A lone tyrosine sits among the leucines, serines and charged side chains of a largely helical site on the target, a Cro/CI family transcriptional regulator from Pseudomonas.

The target's sequence is: MNLRLAIGAVLRTLRSKEKRTRESLAEASSHTYLARLEHGKSGITVEKLELISETFGISPLTFLTLALATSKGETIDSLLRQTRTELDEFEADGGLDTITNQVKDGKLVTRLPGRQIDSQRLENVLKCKAQGMTQKMTAESLGISKQTVNKLWTRGKE

The starting design, a 64-residue minibinder, is: SNASPEERRELERRLRELQAEYASALRAYREGLRRGESEPGRLLGEAGLESIAKEMAEIRRALS

All structures and binding effects here are predicted by computation, not measured. The binder meets the site with two helices and their connecting loop. Each round makes substitutions in the parent, the best design so far, and is compared with it. Substitutions always refer to the binder.

## Round 1

Binder loop residue E37 hydrogen-bonds to target A28 and S29 but lies against the like-charged E27, while binder P40 touches target E54. What does E37I+P40I do?

The variant is predicted to bind far worse and is dropped. It has no reliable modelled pose, so contacts cannot show which substitution is responsible.

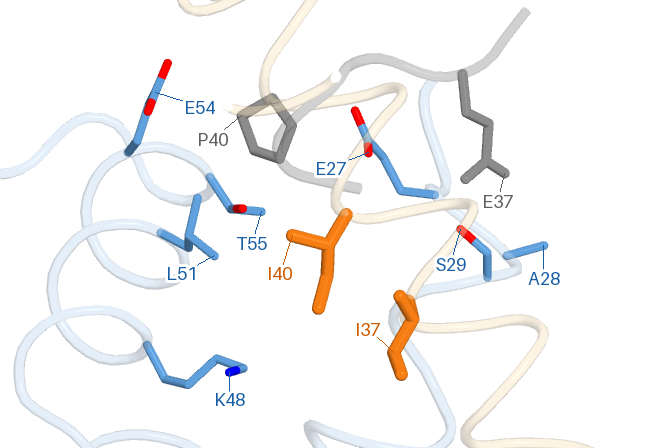
E37I+P40I on the parent's pose near target E27, S29 and E54, with old side chains gray, new ones orange and target residues blue. Throughout, dashed lines are the polar contacts of just the one model drawn; the text follows the consensus of the predictions, so the two can differ.

## Round 2

Binder A47, on the second helix, rests against target Y33 and K48, and binder E37 still adjoins target E27. How does E37I+A47W fare?

It is predicted to bind better and becomes the parent. I37 keeps contact with target E27, while W47 spans target Y33, K48 and now L51. Relief of charge repulsion and broader packing by the tryptophan ring may both help.

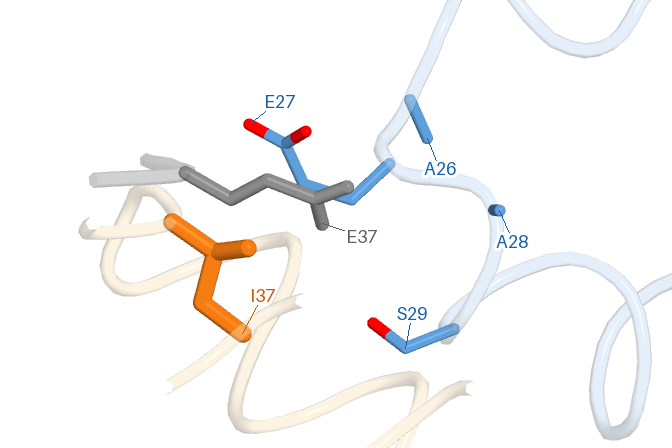
E37I beside target A26, E27, A28 and S29.

## Round 3

Binder W47 covers target Y33, K48 and L51. Binder G48 grazes target T32, Y33 and R36, and binder I52 leans on target T32 and R36. What follows from W47D+G48Q+I52S?

Predicted binding is far worse, with no dependable pose. Replacing two hydrophobic side chains with short polar ones plausibly removes packing, and glutamine may not fit where glycine does.

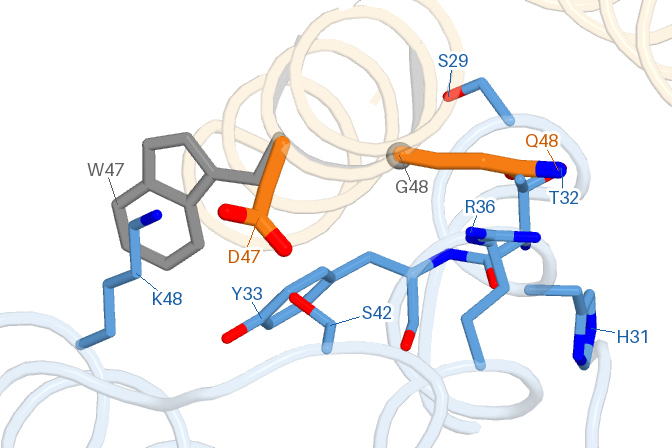
W47D+G48Q on the parent's pose near target T32, Y33, R36 and K48.

## Round 4

Binder A28 touches the target's own A28, and the backbone of binder G41 hydrogen-bonds to target S29. What is the effect of A28L+G41S?

This pair is predicted to bind far worse. L28 still touches target A28, but the pose shifts, S41 lacks the bond to target S29, and binder S51 loses its backbone bond to target R36. Either larger side chain might displace the binder.

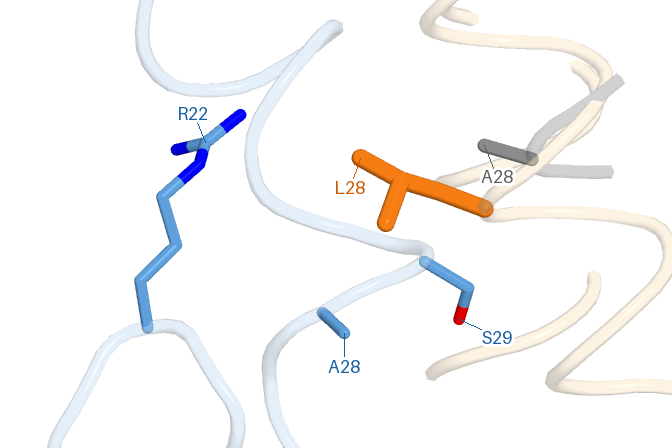
A28L near target R22, A28 and S29.

## Round 5

Binder I37 lies against target E27, while binder G45 skims target S29 and S30. How do the positive charges of I37K+G45R affect binding?

The design is predicted to bind far worse and cannot be placed with confidence. Lysine could in principle pair with target E27, but any benefit may be outweighed by arginine crowding the glycine position.

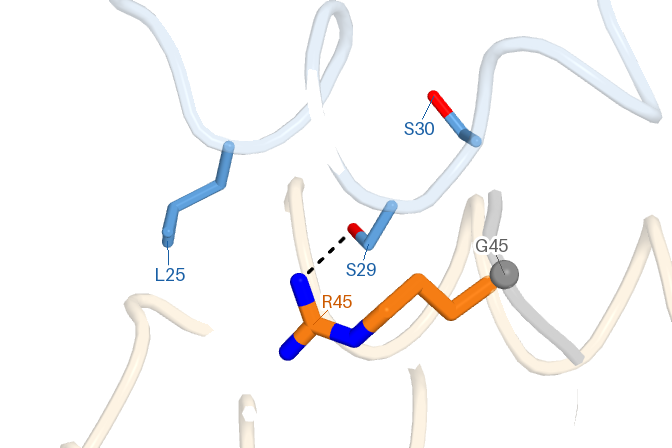
G45R with target L25, S29 and S30.

## Round 6

Binder Y29 contacts target S29, binder L44 meets target S30, Y33, L34 and I52, and binder W47 covers target Y33, K48 and L51. What happens with Y29R+L44H+W47R?

The prediction is far worse binding, and no trustworthy pose emerges. Lost hydrophobic packing is a likely cause, and R47 could repel target K48, but the three effects cannot be separated.

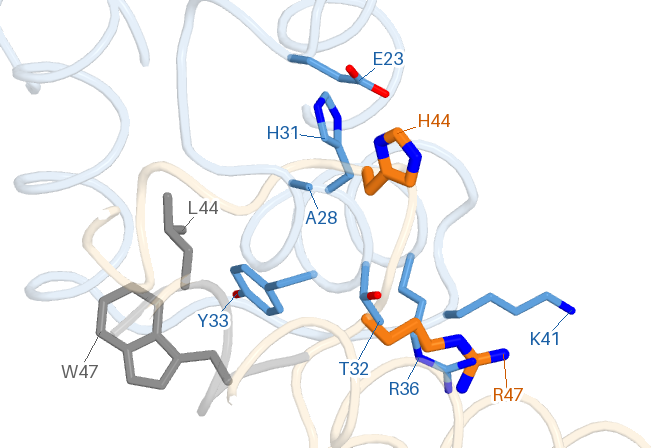
L44H+W47R on the parent's pose, with target H31, T32, Y33 and R36.

## Round 7

The parent still has A28 in its first helix, facing target A28. What does A28L do alone?

By itself, it is predicted to bind better and is carried forward. L28 meets target S29, and binder R35 and I37 gain contacts with target L25 and A26, respectively, though a few contacts elsewhere disappear. Leucine seems to improve packing near the loop. This points to G41S, alone or in combination, as the trouble in round 4.

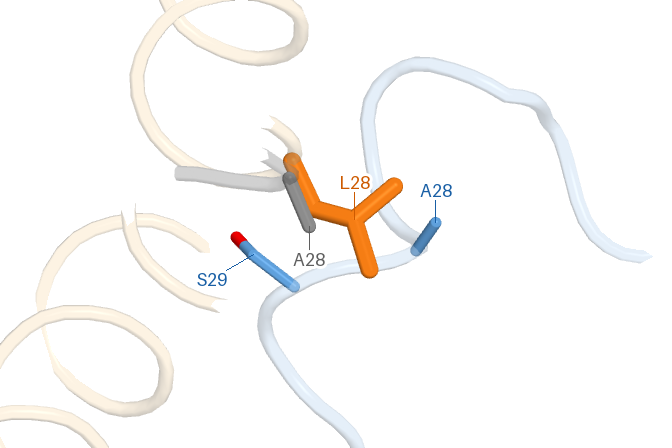
A28L beside target A28 and S29.

## Round 8

Binder G41 and G45 both brush target S29 and S30, and G41 also approaches target E27. What comes of adding rings with G41H+G45W?

Binding is predicted to be far worse, without a credible pose. The glycines may let the helix approach closely, so their sparse contacts need not mean there is room to fill.

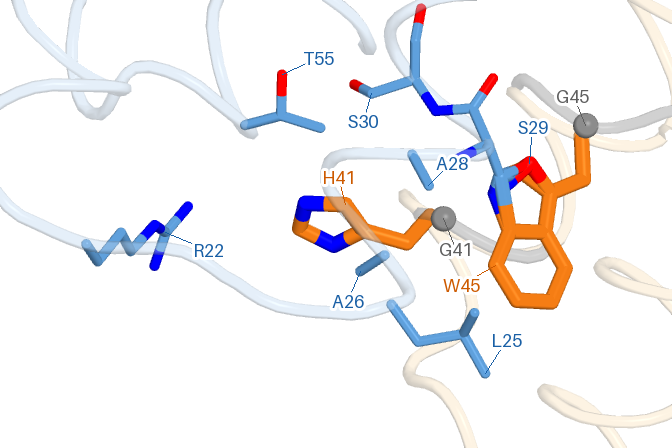
G41H+G45W near target L25, A26, S29 and S30.

## Round 9

Binder L28 rests on target S29, and binder G32, one turn along, only just reaches target A26. How does L28F+G32F compare?

It is predicted to bind far worse. No reliable pose is available to explain this, though two rigid aromatic rings may be too bulky for this face of the helix.

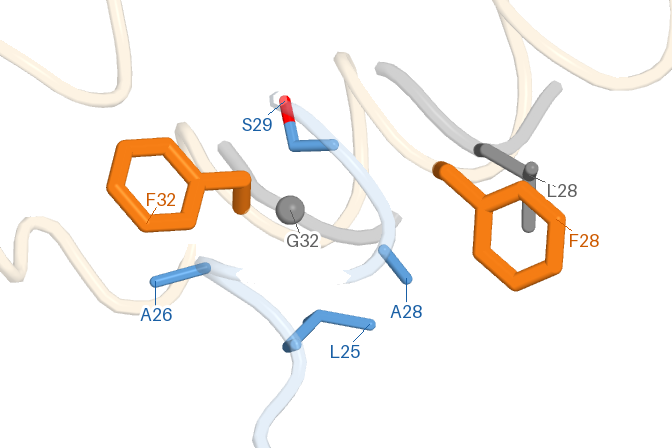
L28F+G32F with target L25, A26, A28 and S29.

## Round 10

Binder E21 forms a salt bridge with target R36, binder L44 touches target S30 and I52, and binder G45 skims target S29 and S30. What does E21Q+L44Q+G45H bring?

The trio is predicted to bind far worse. Q21 loses the salt bridge and Q44 makes only glancing contacts. H45 meets target S30, but packing against target L25 and A26 is lost. Lost charge, added polarity and crowding could each contribute.

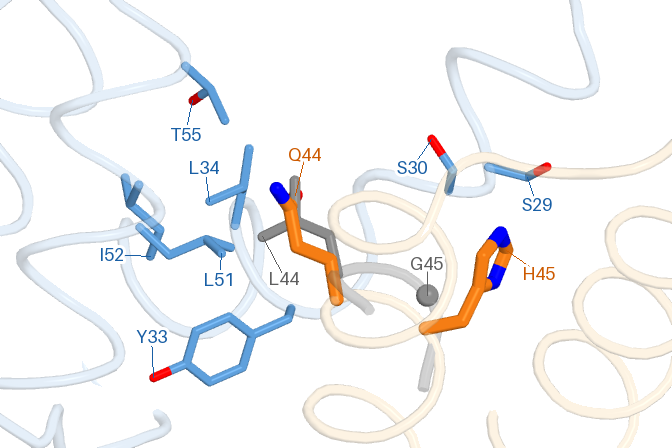
L44Q+G45H near target S30, Y33, L51 and I52.

## Round 11

Binder G45 makes only faint contact with target S29 and S30. What if G45L is the sole substitution?

The variant is predicted to bind far worse. L45 gains contact with target S29, but binder L28 loses it, and binder R35 and I37 leave target A26 and E27, respectively. The leucine appears to act as a wedge, making one contact at the expense of its neighbours.

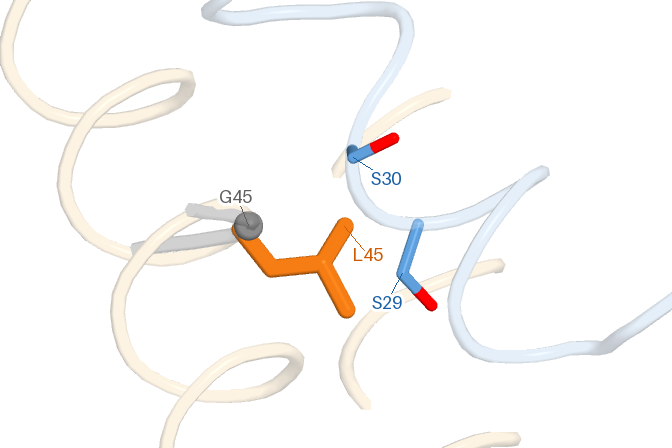
G45L beside target S29 and S30.

## Round 12

Binder L28 touches target S29, and binder W47 lies across target Y33, K48 and L51. Where does L28S+W47D lead?

It leads to far worse predicted binding. D47 forms a salt bridge with target K48 but no longer reaches target L51, and S28 hardly touches the target. The charge pair apparently cannot repay the packing lost at the two positions, perhaps because charged groups must shed water to meet.

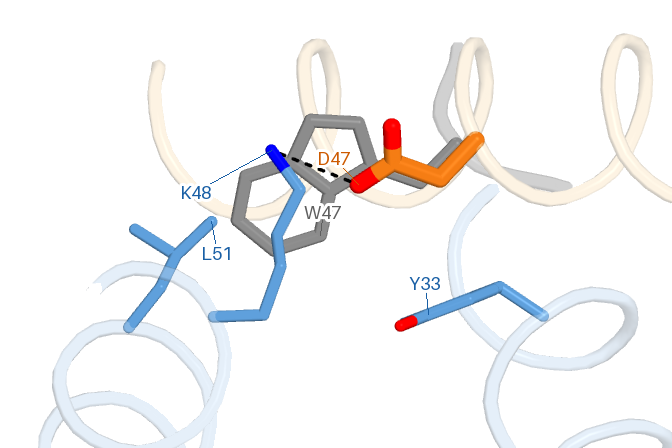
W47D with target Y33, K48 and L51.

## Round 13

Binder I52 sits against target R36. What is the consequence of I52R?

The design is predicted to bind far worse and has no convincing pose. Isoleucine can lie along the hydrocarbon stem of the target's arginine, whereas a second arginine probably repels its charged tip.

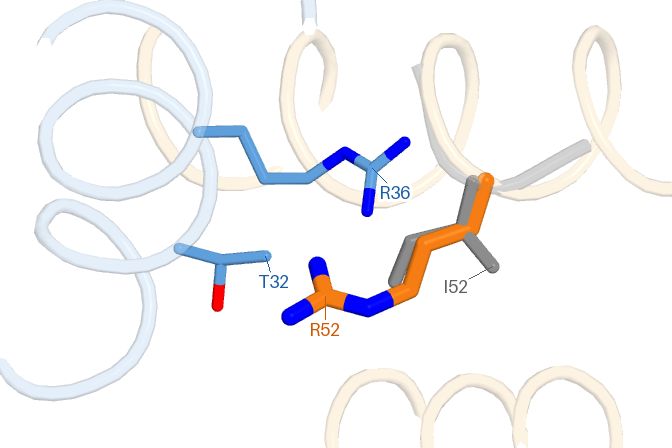
I52R on the parent's pose near target T32 and R36.

## Round 14

Binder L44 contacts target S30 and I52. How does L44Q behave on its own?

It is predicted to bind worse, though the setback is smaller than in round 10. Q44 keeps target S30 and trades target I52 for L51. A polar amide probably suits these hydrophobic neighbours less well than leucine does.

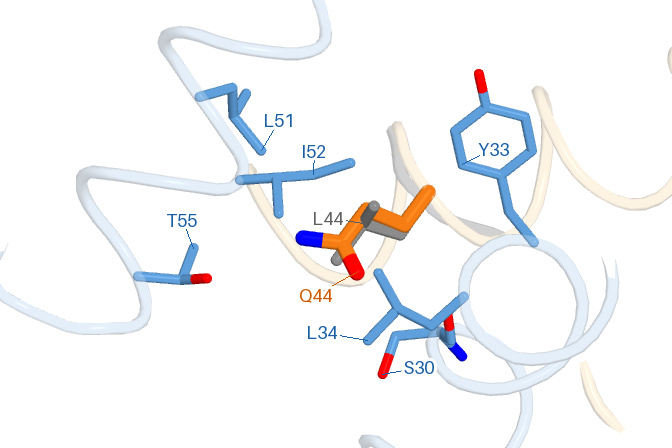
L44Q among target S30, Y33, L51 and I52.

## Round 15

Binder P40 now touches target L51, binder G45 grazes target S29 and S30, and binder R60 has no consistent partner. What results from P40I+G45A+R60E?

The combination is predicted to bind better and becomes the parent. In a shifted pose, I40 nestles among target L14, R15, E18, I52, T55 and F56, with a backbone hydrogen bond to E18. A45 touches target S29, E60 has no steady contact, and binder E21 loses its salt bridge to target R36.

Burial of I40 is an attractive explanation, but no variant isolates it. P40I also appears in the rejected pair of round 1, so its value may depend on its surroundings.

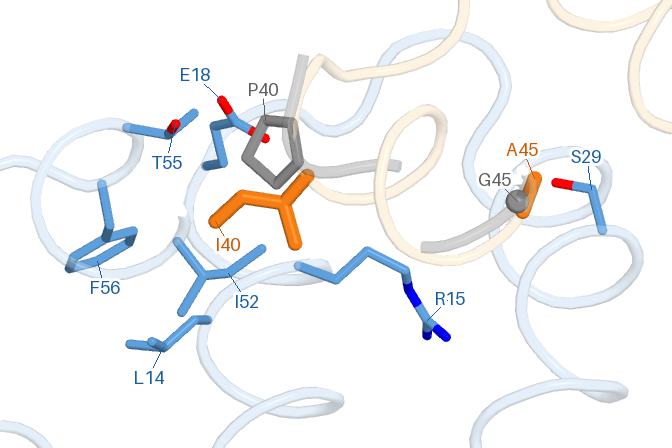
P40I+G45A, with the old binder overlaid on the new pose, near target L14, E18, S29, I52 and F56.

## Round 16

Binder L28 touches target A28 and S29, binder I40 fills the patch around target L14 and F56, and binder W47 meets target Y33, K48 and I52. What does L28A+I40P+W47A do?

Restoring these starting residues is predicted to make binding far worse. The pose shifts, binder A28 and P40 make only marginal contacts, and A47 keeps target Y33 and K48 but loses I52. The larger side chains seem to matter as a group, even though binder E21 regains its salt bridge without them.

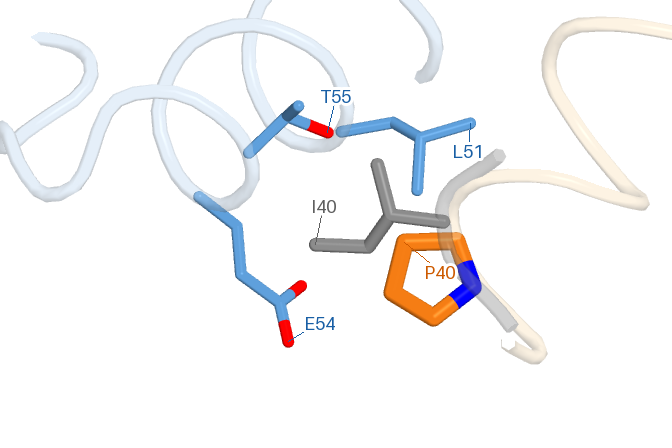
I40P, with the old binder overlaid on the new pose, near target L51, E54 and T55.

## Round 17

Binder A25 scarcely reaches target T32. How does the longer side chain of A25M fare?

This variant is predicted to bind far worse. M25 settles against target T32, but binder R35 and I37 lose contact with target R22 and L25, respectively. Extra bulk here may lever the loop end of the binder away.

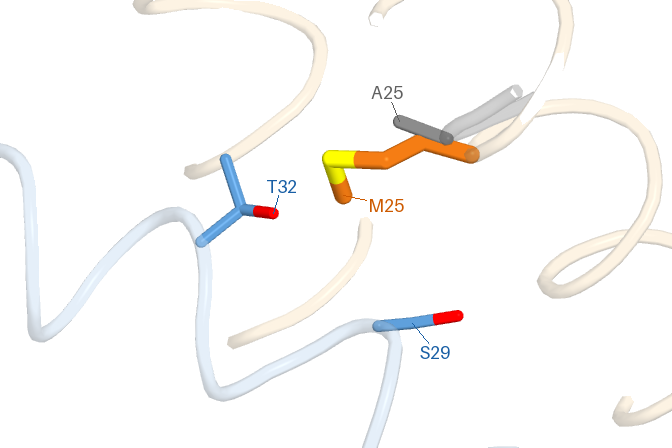
A25M near target S29 and T32.

## Round 18

Binder L28 lies against target A28 and S29. What changes with L28R?

Predicted binding becomes far worse. R28 keeps both contacts and adds a hydrogen bond to target T32, yet the pose shifts, and binder E31 and R35 leave target L25 and R22, respectively. Accommodating the long, charged side chain probably costs more than the new bond returns.

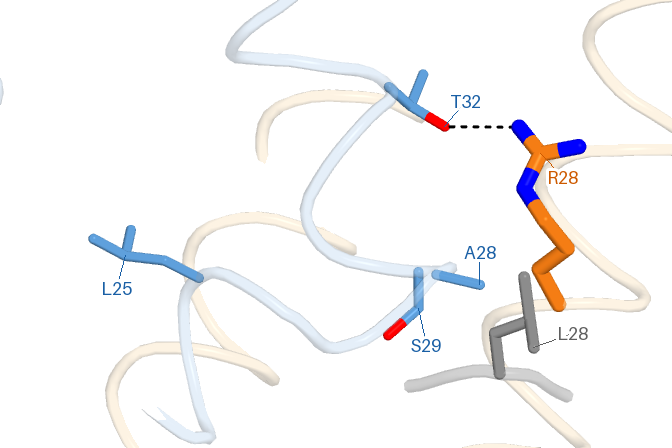
L28R with target L25, A28, S29 and T32.

## What the target wants

The best design is that of round 15, carrying A28L+E37I+P40I+G45A+A47W+R60E. It has a confidently modelled interface and is predicted to bind far better than the start.

Its sequence is: SNASPEERRELERRLRELQAEYASALRLYREGLRRGISEIGRLLAEWGLESIAKEMAEIERALS

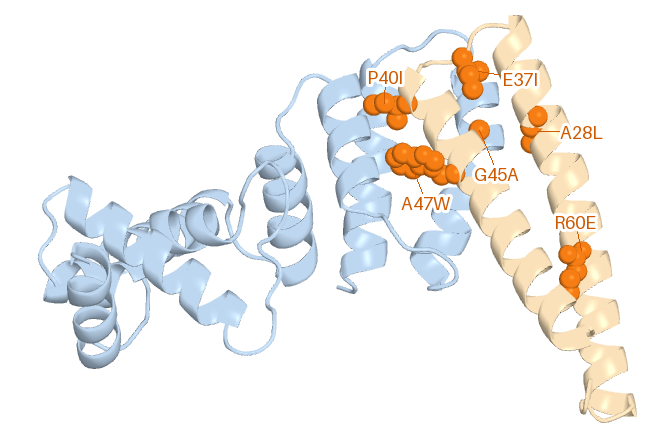
The final complex, with the target pale blue, the binder pale orange and side chains that differ from the start as orange spheres.

The predictions favor a hydrophobic face on the binder's second helix: I40 near target L14 and F56, L43 on target L51, I52 and T55, L44 near target L11 and Y33, and W47 across target Y33, K48 and I52. Beside this face, they favor medium-sized aliphatic residues, with binder L28 on target A28 and S29 and binder I37 on target L25 and A26. The leucines at 28 and 44 have support from single substitutions, whereas positions 37, 40 and 47 change only in combinations and 43 is untested.

Polar contacts border the modelled interface. Target R36 hydrogen-bonds to binder S51 and forms a salt bridge with binder E55, with the uncharged binder I52 alongside, while binder E50 pairs with target K48. These polar binder residues are never varied, so their importance is inferred from the structure.

The predictions favor small residues where the binder passes target S29, S30 and T32: alanine at binder positions 25 and 45, and glycine at 41. They argue against bulk at those positions, arginine at 28 or 52, and polar replacements for binder L44 or, less certainly, W47.